# Around the exposed tryptophan of SulA: a nanobody interface, position by position

An exposed tryptophan sits at the heart of this binding site, with a second tryptophan, a methionine and leucines nearby, and acidic residues set among them. The target is the cell division inhibitor SulA from Simiduia, a protein that halts bacterial division when DNA is damaged. The binder is a nanobody. Everything said here about structure and binding comes from computation, and none of it has been measured.

Target sequence: MNIAAHTHNQPLARKAPAVERCRSTRLTELVVPNAEQHTLLLPMLQYLSNQHKDRWVTIISDKAVSQRWLKEQGVNVNTIRVIQAQHVNDALWMTWEAVANGTSHTVIAELGVQTQTVIRELEQAADEGDCRVVLVRSR
Starting nanobody: QVQLVESGGGLVQPGGRLRLSCAASGFTVSKYAMQWYRQSPGTERELVAAILEPLGYIDYGDSVKGRFTISRDNAKTTVYLEMNSLKPEDTATYYCSARRNYQRYWGRGTQVTVSS

The predicted pose of the binder on its target:
């Protein structure tokens, strides 16, 4: 139902620090049982939302994510942005943009099963943007 | 200013073929996600094809896989949709779409009618 997410309450964005050429990848895949992905990720969001407050934690999902609920769970919502994508092609593109452009220190995305070619391109983007990528999917 | 103009639509018999073009102005298409959508009266717009560079990703809607091909010509800032083996069910208004910076842009659409 949701239209693309809006980043109304963003912190001051800074460009990423220089990327070290010898670093390889910052991408992790998490395969969680069933549809309880956000609940299992909550401690991670609590921690990440208080890291490097000069850049975003960006969440890309086909589901609505309640920022009110996240705040009630102890997440610092002032450093989180949620981008809702209805089609996987939009989610992939917006994930790549968010990872590559240096404005996020972490991107968490629900992209389903992806080919190794897509994964490698996201890893390359993560190096360029000095960004950690967490891909979450269900079995 | 982003502008997208579709062309190449028309009336064609079942089994026929058409090529749609989307001329982009105000941007370089290699820096945008480019898609084709279609809409029949009384239905929601549905994805037909997407080309996402630099991801090296191309995808198609299930109903058109194997019959349609999306491609791009960076020298002309144009995205194409080759449509083969057309069926009456492919009758729709076809829209070109571009996405960047979490914004989506639409063309005016071009009509494709598949009828005997």
């Amino acid at each position: 139902m949701n239209i693309a997410a809006h980043t109304h309450n963003q912190p001051l964005a800074r460009k990423a620090p220089a990327v070290e050429r010898c670093r390889s990848t910052r991408l992790t895949e998490l395969v969680v049982p069933n549809a309880e992905q956000h609940t299992l990720l909550l401690p991670m969001l609590q921690y990440l939302s208080n890291q490097h407050k000069d850049r975003w934690v960006t969440i890309i999902s086909d589901k609505a994510v309640s920022q009110r609920w996240l705040k009630e769970q102890g997440v610092n919502v002032n450093t989180i942005r949620v981008i809702q994508a209805q089609h996987v092609n939009d989610a992939l593109w917006m994930t790549w943009e968010a990872v590559a452009n240096g404005t996020s220190h972490t991107v968490i995305a629900e992209l389903g099963v992806q080919t190794q070619t897509v994964i490698r391109e996201l890893e390359q983007a993560a190096d360029e943007g000095d960004c950690r990528v967490v891909l979450v999917r269900s079995r | 200013q982003v502008q997208l103009v579709e062309s190449g639509g028309g009336l064609v018999q079942p089994g026929g073929r058409l090529r749609l073009s989307c001329a982009a102005s105000g941007f370089t298409v290699s820096k945008y996600a480019m898609q084709w959508y279609r809409q029949s009266p009384g239905t929601e717009r549905e994805l037909v094809a997407a080309i996402l560079e630099p991801l090296g990703y191309i995808d198609y809607g299930d109903s058109v896989k194997g019959r349609f091909t999306i491609s791009r010509d960076n020298a002309k800032t144009t995205v194409y949709l080759e449509m083969n083996s057309l069926k009456p069910e492919d009758t729709a208004t076809y829209y070109c779409s571009a996405r960047r910076n979490y914004q989506r842009y639409w063309g005016r659409g071009t009509q494709v009618t598949v009828s005997s």

Residues are counted sequentially along each chain, not by an antibody numbering scheme. The central tryptophan is the target's W93. In the starting model, the binder's A33, L52, P54 and R99 all lie against it. Around it are the target's N89, D90, L92, M94, W96 and E97. Each mutant below starts from the best design so far, which at first is the starting nanobody.

## The second loop beside N89 and V118

Problem: In the binder's second loop (CDR2), Y57Q swaps an aromatic side chain for a polar one, and D59L swaps an acidic one for a nonpolar one. How does the double mutant fare?

Solution: The pair is predicted to impair binding severely, so the starting design stays in place. There, Y57 rests on the target's N89, L92 and V118, while D59 only grazes V88. The mutant has no reliable modelled placement, so its new contacts cannot be read. Losing the aromatic ring beside L92 and V118 may matter, but the two mutations are not separated.

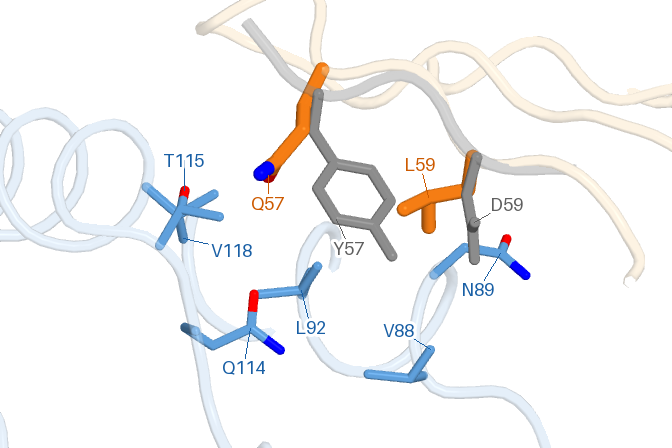
Y57Q and D59L laid onto the earlier design's pose, old side chains in gray, new ones in orange, and target residues including N89, L92 and V118 in blue. Each close-up shows one of several predicted models, with close polar atoms joined by dashes; some don't hold up in repeat predictions, and the text doesn't count them.

## Y102 and the patch at I83 and M94

Problem: Y102 sits in the third loop (CDR3). What does Y102R do, putting a long, positively charged side chain where an aromatic one was?

Solution: The modelled interaction gets far weaker, and the starting design remains the best design so far. Y102 covers the target's I83 and M94, both nonpolar. With arginine, the model settles on no dependable pose. A likely reason is that a charged group is a poor match for that greasy surface.

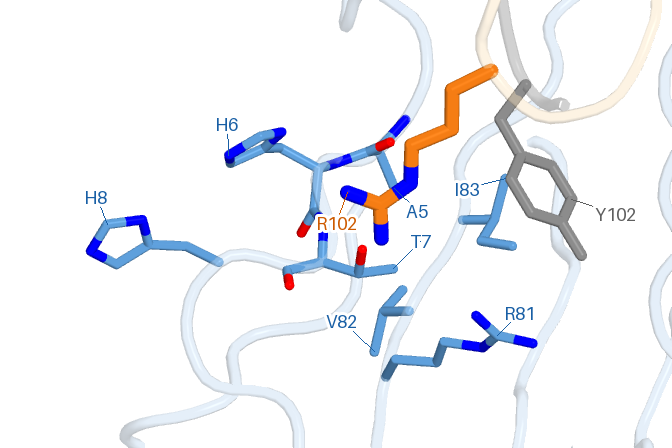
Y102R laid onto the earlier design's pose, with target residues including R81 and I83.

Problem: Would a nonpolar side chain serve at the same place? This mutant carries Y102I, together with Y32F in the first loop (CDR1), which removes a hydroxyl.

Solution: Binding is again predicted to be much poorer, and the mutant is dropped. Before the change, Y102 covers I83 and M94, and Y32 has only a marginal touch on W93. Afterwards neither residue can be placed with any certainty. Isoleucine is nonpolar but lacks tyrosine's ring and hydroxyl, which may be what is missed, though Y32F could contribute.

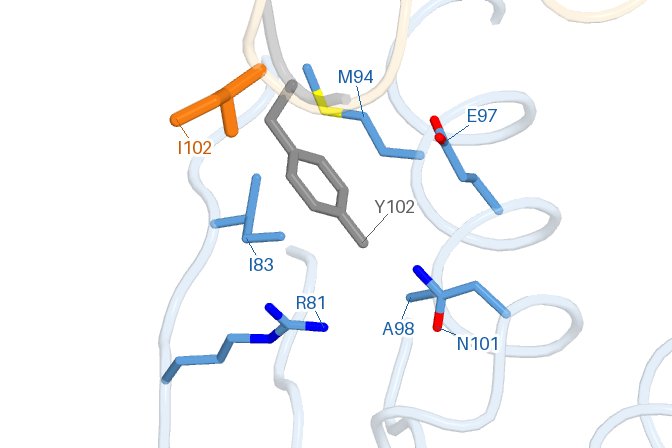
Y102I, with target residues including I83, M94 and E97.

## The second loop over W93 and W96

Problem: P54 lies in CDR2. What follows from P54K, which replaces a compact, rigid residue with a long, flexible, positively charged one?

Solution: The mutation is predicted to improve binding, and P54K becomes the best design so far. Proline and lysine both lie against the target's W93 and W96, and the neighboring L52 even gives up its contact with L92. The contact list therefore does not explain the gain. Lysine's longer side chain may cover the tryptophans better.

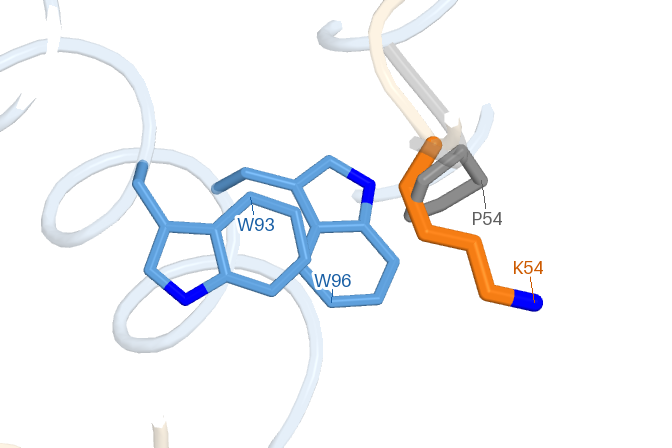
P54K, with the target's W93 and W96.

Problem: I58 is also in CDR2. Does the mild trim I58V, from one nonpolar side chain to a slightly smaller one, change anything?

Solution: Predicted binding hardly moves, and the P54K design is kept. Neither isoleucine nor valine holds a lasting contact with the target. The one recorded loss is elsewhere, where R99 no longer reaches M94. Since the two side chains are so alike in character, a near-tie is unsurprising.

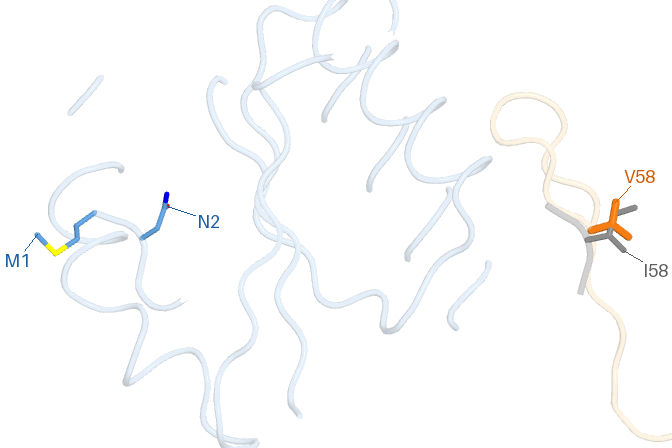
I58V, with the target's M1 and N2.

Problem: What if the same position turns polar, with I58S?

Solution: This time the modelled interaction gets weaker, and the mutant is not carried forward. Serine, like isoleucine, has no steady partner on the target, so the contacts offer no explanation. Perhaps a nonpolar side chain here helps the nanobody hold its own loop in shape.

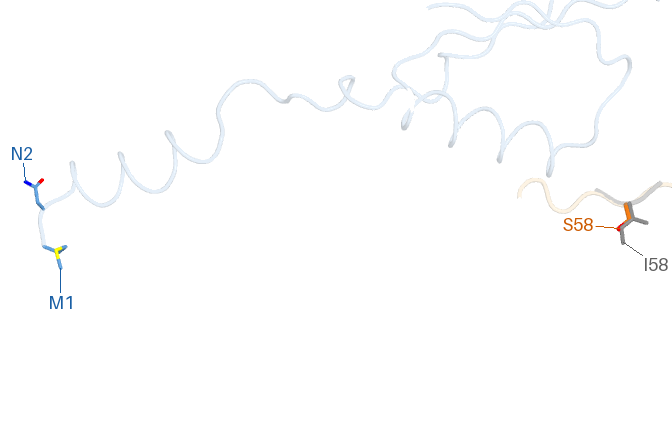
I58S, with the target's M1 and N2.

Problem: Back at position 54, K54Y offers an aromatic ring in place of lysine. Would a ring suit a site with two tryptophans?

Solution: Not according to the model: binding is predicted to suffer greatly, and lysine stays. K54 lies along W93 and W96, whereas the tyrosine mutant yields no trustworthy pose. The ring's rigid bulk may be hard to fit, although without a pose that remains a guess.

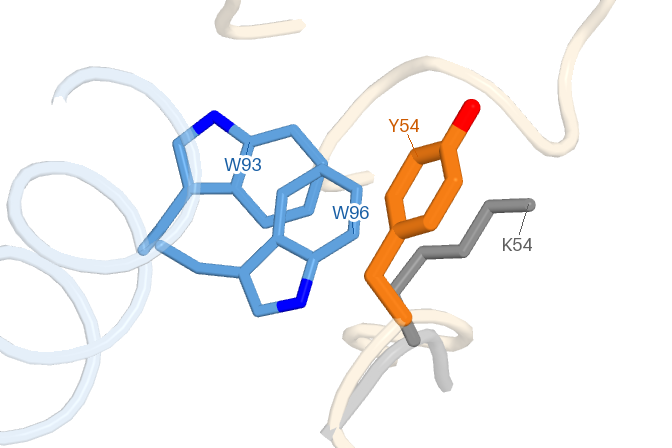
K54Y, with the target's W93 and W96.

Problem: And K54N, a shorter side chain that is polar but uncharged?

Solution: The mutation is predicted to impair binding, though less drastically than tyrosine, and lysine is retained. Asparagine still meets both W93 and W96, so the partners are the same. It has less nonpolar surface to lay against them, which may be the cost.

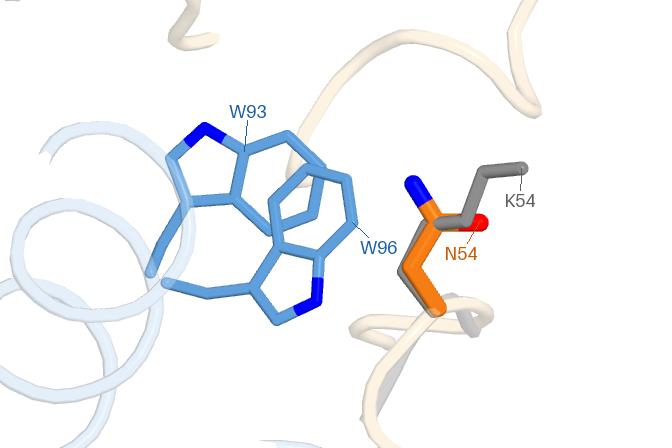
K54N, with the target's W93 and W96.

Problem: L52 is close by in CDR2. What does L52W do, exchanging a medium-sized nonpolar side chain for the largest aromatic one?

Solution: The modelled interaction becomes much weaker, and the best design so far is unchanged. Leucine sits against N89 and W93 of the target. Tryptophan there leaves the model without a clear answer on placement. Its size is the plainest suspect.

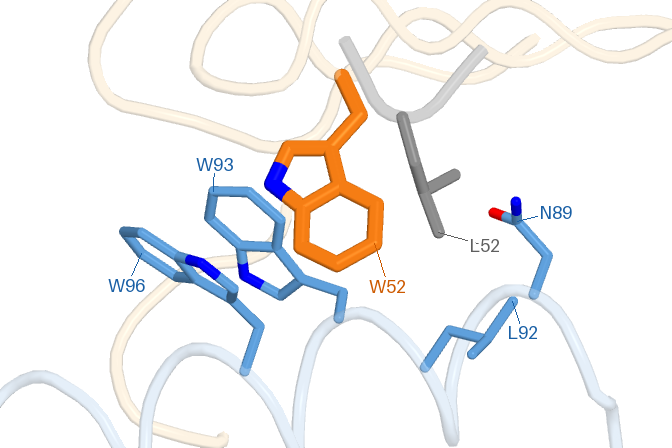
L52W, with target residues including N89, L92 and W93.

Problem: Can position 54 keep its positive charge while its neighbor shrinks? This mutant combines K54R with L55V, both in CDR2.

Solution: Together they are predicted to harm binding severely, and both are discarded. Previously K54 touches W93 and W96, while L55 reaches L92, W93, W96 and L122. No dependable pose emerges for the pair. Valine is shorter than leucine and may fill this nonpolar area less well, but the effect cannot be assigned to either mutation.

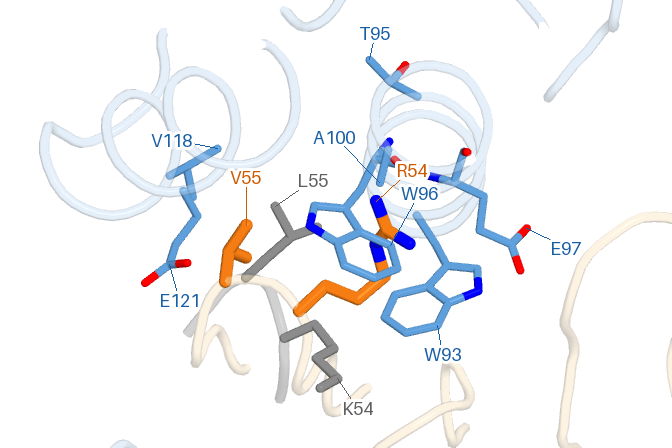
L55V and K54R laid onto the earlier design's pose, with target residues including W93, W96 and V118.

Problem: Is the charge at 54 needed at all? K54V replaces it with a small nonpolar side chain.

Solution: The two come out about level in predicted binding, so the lysine design stays. Valine keeps the contacts with W93 and W96, while Y102 loses its contact with M94. The near-tie suggests that nonpolar surface can stand in for lysine's charge and length here.

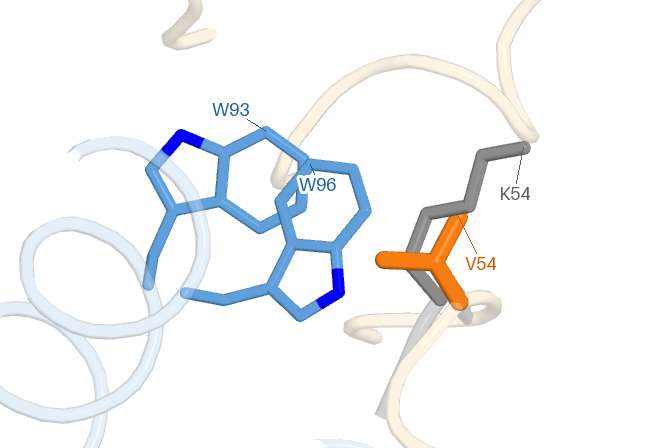
K54V, with the target's W93 and W96.

Problem: What if L52 is cut back instead of enlarged? The mutant pairs L52A with D59N, which removes an acidic charge in the same loop.

Solution: A large drop in predicted binding follows, and the best design so far stands. L52 had been lying against N89 and W93, with D59 just brushing V88. The model cannot place the mutant reliably. Alanine offers far less nonpolar surface to W93, a probable weakness, but D59N may share the blame.

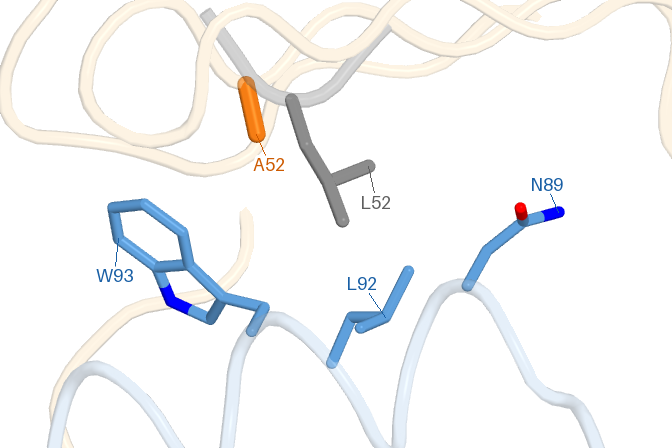
L52A, with the target's N89, L92 and W93.

## The first loop at N89 and D90

Problem: Q35 belongs to CDR1. How does Q35Y, a larger but still polar side chain, perform alongside I58F in CDR2?

Solution: Predicted binding is essentially unchanged, and the mutant is not adopted. Q35 hydrogen-bonds to the target's N89 and D90; Y35 keeps only the bond to D90. Residue 58 has no steady contact before or after, and A50 loses its touch on N89. Tyrosine's ability to hydrogen-bond may be enough to hold the balance, though the two mutations could also offset each other.

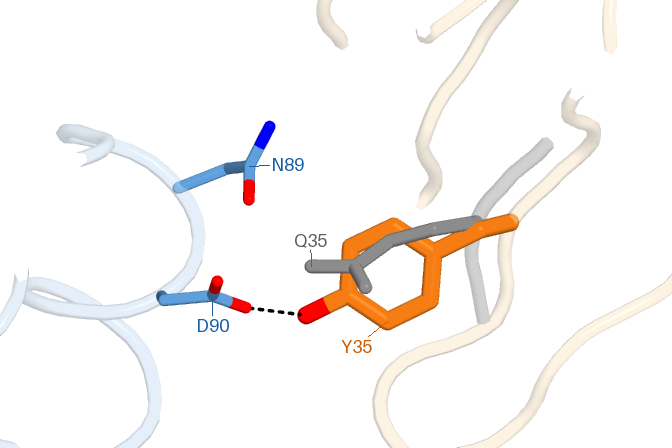
Q35Y, with the target's N89 and D90.

## The third loop facing D90 and E97

Problem: R100 sits in CDR3, close to the acidic E97 of the target. What happens with R100E, which reverses its charge?

Solution: The modelled interaction gets stronger, and the design with P54K and R100E is the new best. Simple charge pairing would not foretell this, since E100 still skims E97 and loses only a light touch on W93. The changes next door are more telling: L52 regains L92, and Y102 now lies against E97 and hydrogen-bonds to it through its own backbone. Those gains may outweigh the poor charge match.

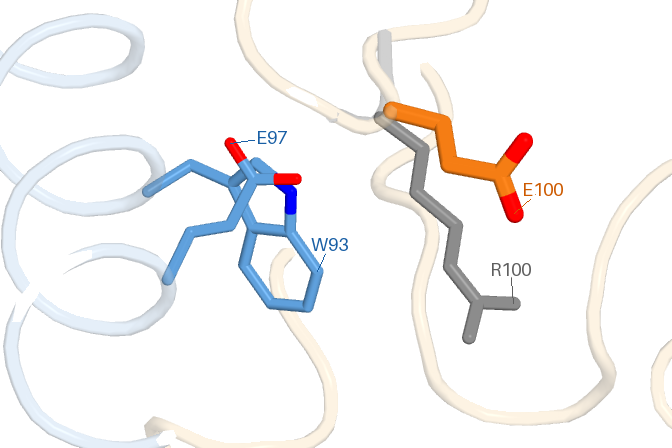
R100E, with the target's W93 and E97.

Problem: Two neighbors in CDR3 now change at once: R99L trades a positive charge for a nonpolar side chain, and E100Y trades a negative one for an aromatic. Does the pair help?

Solution: It is predicted to improve binding, and both mutations are carried forward. R99 had a salt bridge with D90 and contacts with D90, W93 and M94. L99 gives up the salt bridge and M94, but still lies against D90 and W93 and keeps its backbone hydrogen bond to W93. Y100, like E100, only skirts E97, while D59 gains a hydrogen bond to N89. Leucine may simply suit the tryptophan, but the pair's benefit cannot be divided.

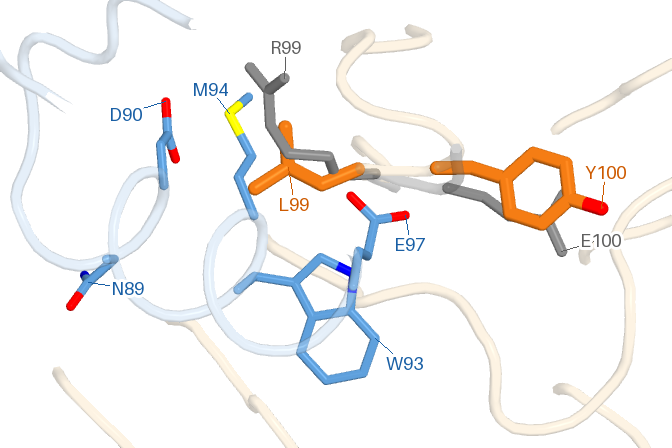
R99L and E100Y, with target residues including D90, W93 and E97.

## Fitting closely around W93

Problem: L52I in CDR2 changes only where the side chain branches, leaving its size and nonpolar character alone. Does so small a change register?

Solution: It does, with a large predicted loss of binding, and leucine stays. Isoleucine keeps L92 and W93 but drops N89. The disturbance spreads: K54 loses W93, L55 loses L122 and Y57 loses V118, against one gain, A50 on N89. The altered shape probably fits this crowded spot less well.

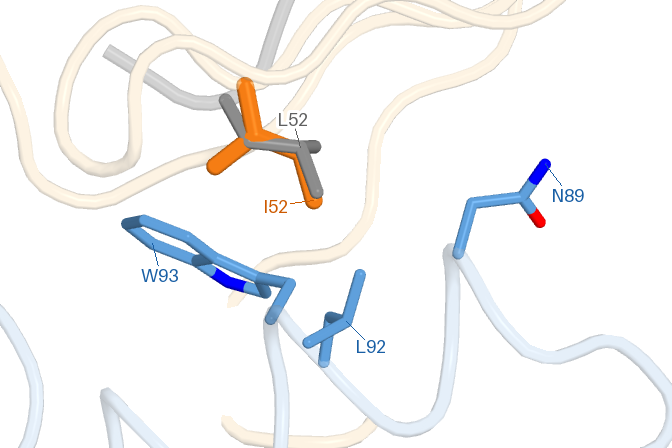
L52I, with the target's N89, L92 and W93.

Problem: A33 is a tiny CDR1 residue under the center of the site. What does A33Y bring, with its ring and hydroxyl?

Solution: Binding is predicted to be far poorer, and alanine is kept, even though the new residue makes more contacts. A33 touches only W93; Y33 reaches N89, D90 and W93 and hydrogen-bonds to D90, including its backbone. L99 also gains M94. Meanwhile L52 loses N89 and L92, and L55 loses L122. The larger side chain probably crowds its neighbors out of place.

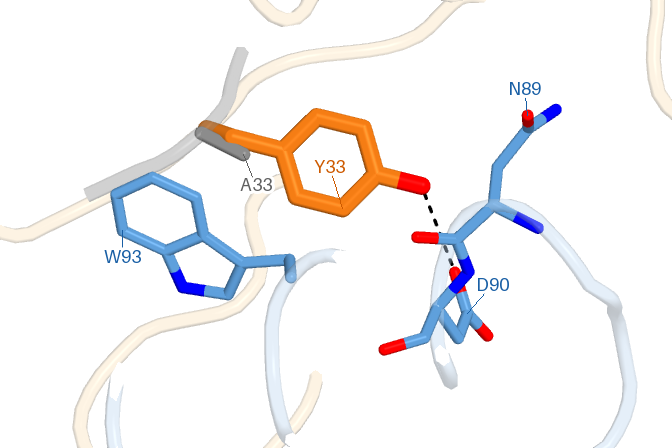
A33Y, with the target's N89, D90 and W93.

## The whole interface

The overall best design differs from the start by P54K, R99L and R100Y, and its predicted binding is far better.

Final nanobody: QVQLVESGGGLVQPGGRLRLSCAASGFTVSKYAMQWYRQSPGTERELVAAILEKLGYIDYGDSVKGRFTISRDNAKTTVYLEMNSLKPEDTATYYCSALYNYQRYWGRGTQVTVSS

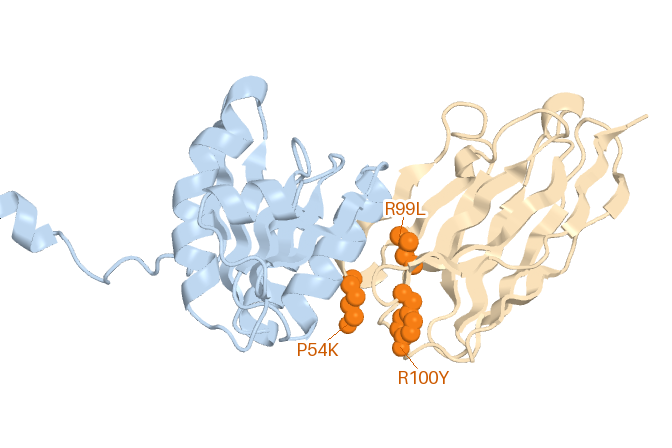
The whole final complex, with the target in pale blue, the binder in pale orange and the side chains that differ from the start as orange spheres.

What does this target want from a binder? Above all, the predictions favor a close nonpolar fit around W93. They favor leucine at 52, since tryptophan and isoleucine each cost a great deal, as did alanine alongside D59N. They favor a small residue at 33, where tyrosine's extra contacts came at its neighbors' expense. Over W93 and W96, position 54 does best with lysine or, about equally, valine; asparagine is weaker and tyrosine much weaker.

At 102 they favor tyrosine, which in the final model touches I83, M94 and E97 and hydrogen-bonds to R81 and the target's N101. Arginine fails there, and isoleucine failed in company with Y32F. Leucine at 99 looks good beside W93, though it was tried only together with Y100. At 58, valine matches isoleucine, while serine is worse.

Polar links matter at the rim. Residue 35 bonds to D90, and R104, never varied, forms a salt bridge with it. Y57, L55 and D59 also carry contacts, but they were changed only in combination, so their separate worth is open. What the predictions warn against is bulk forced in beside W93, charge on the I83 and M94 patch, and judging a mutation by its own new contacts without checking what its neighbors lose.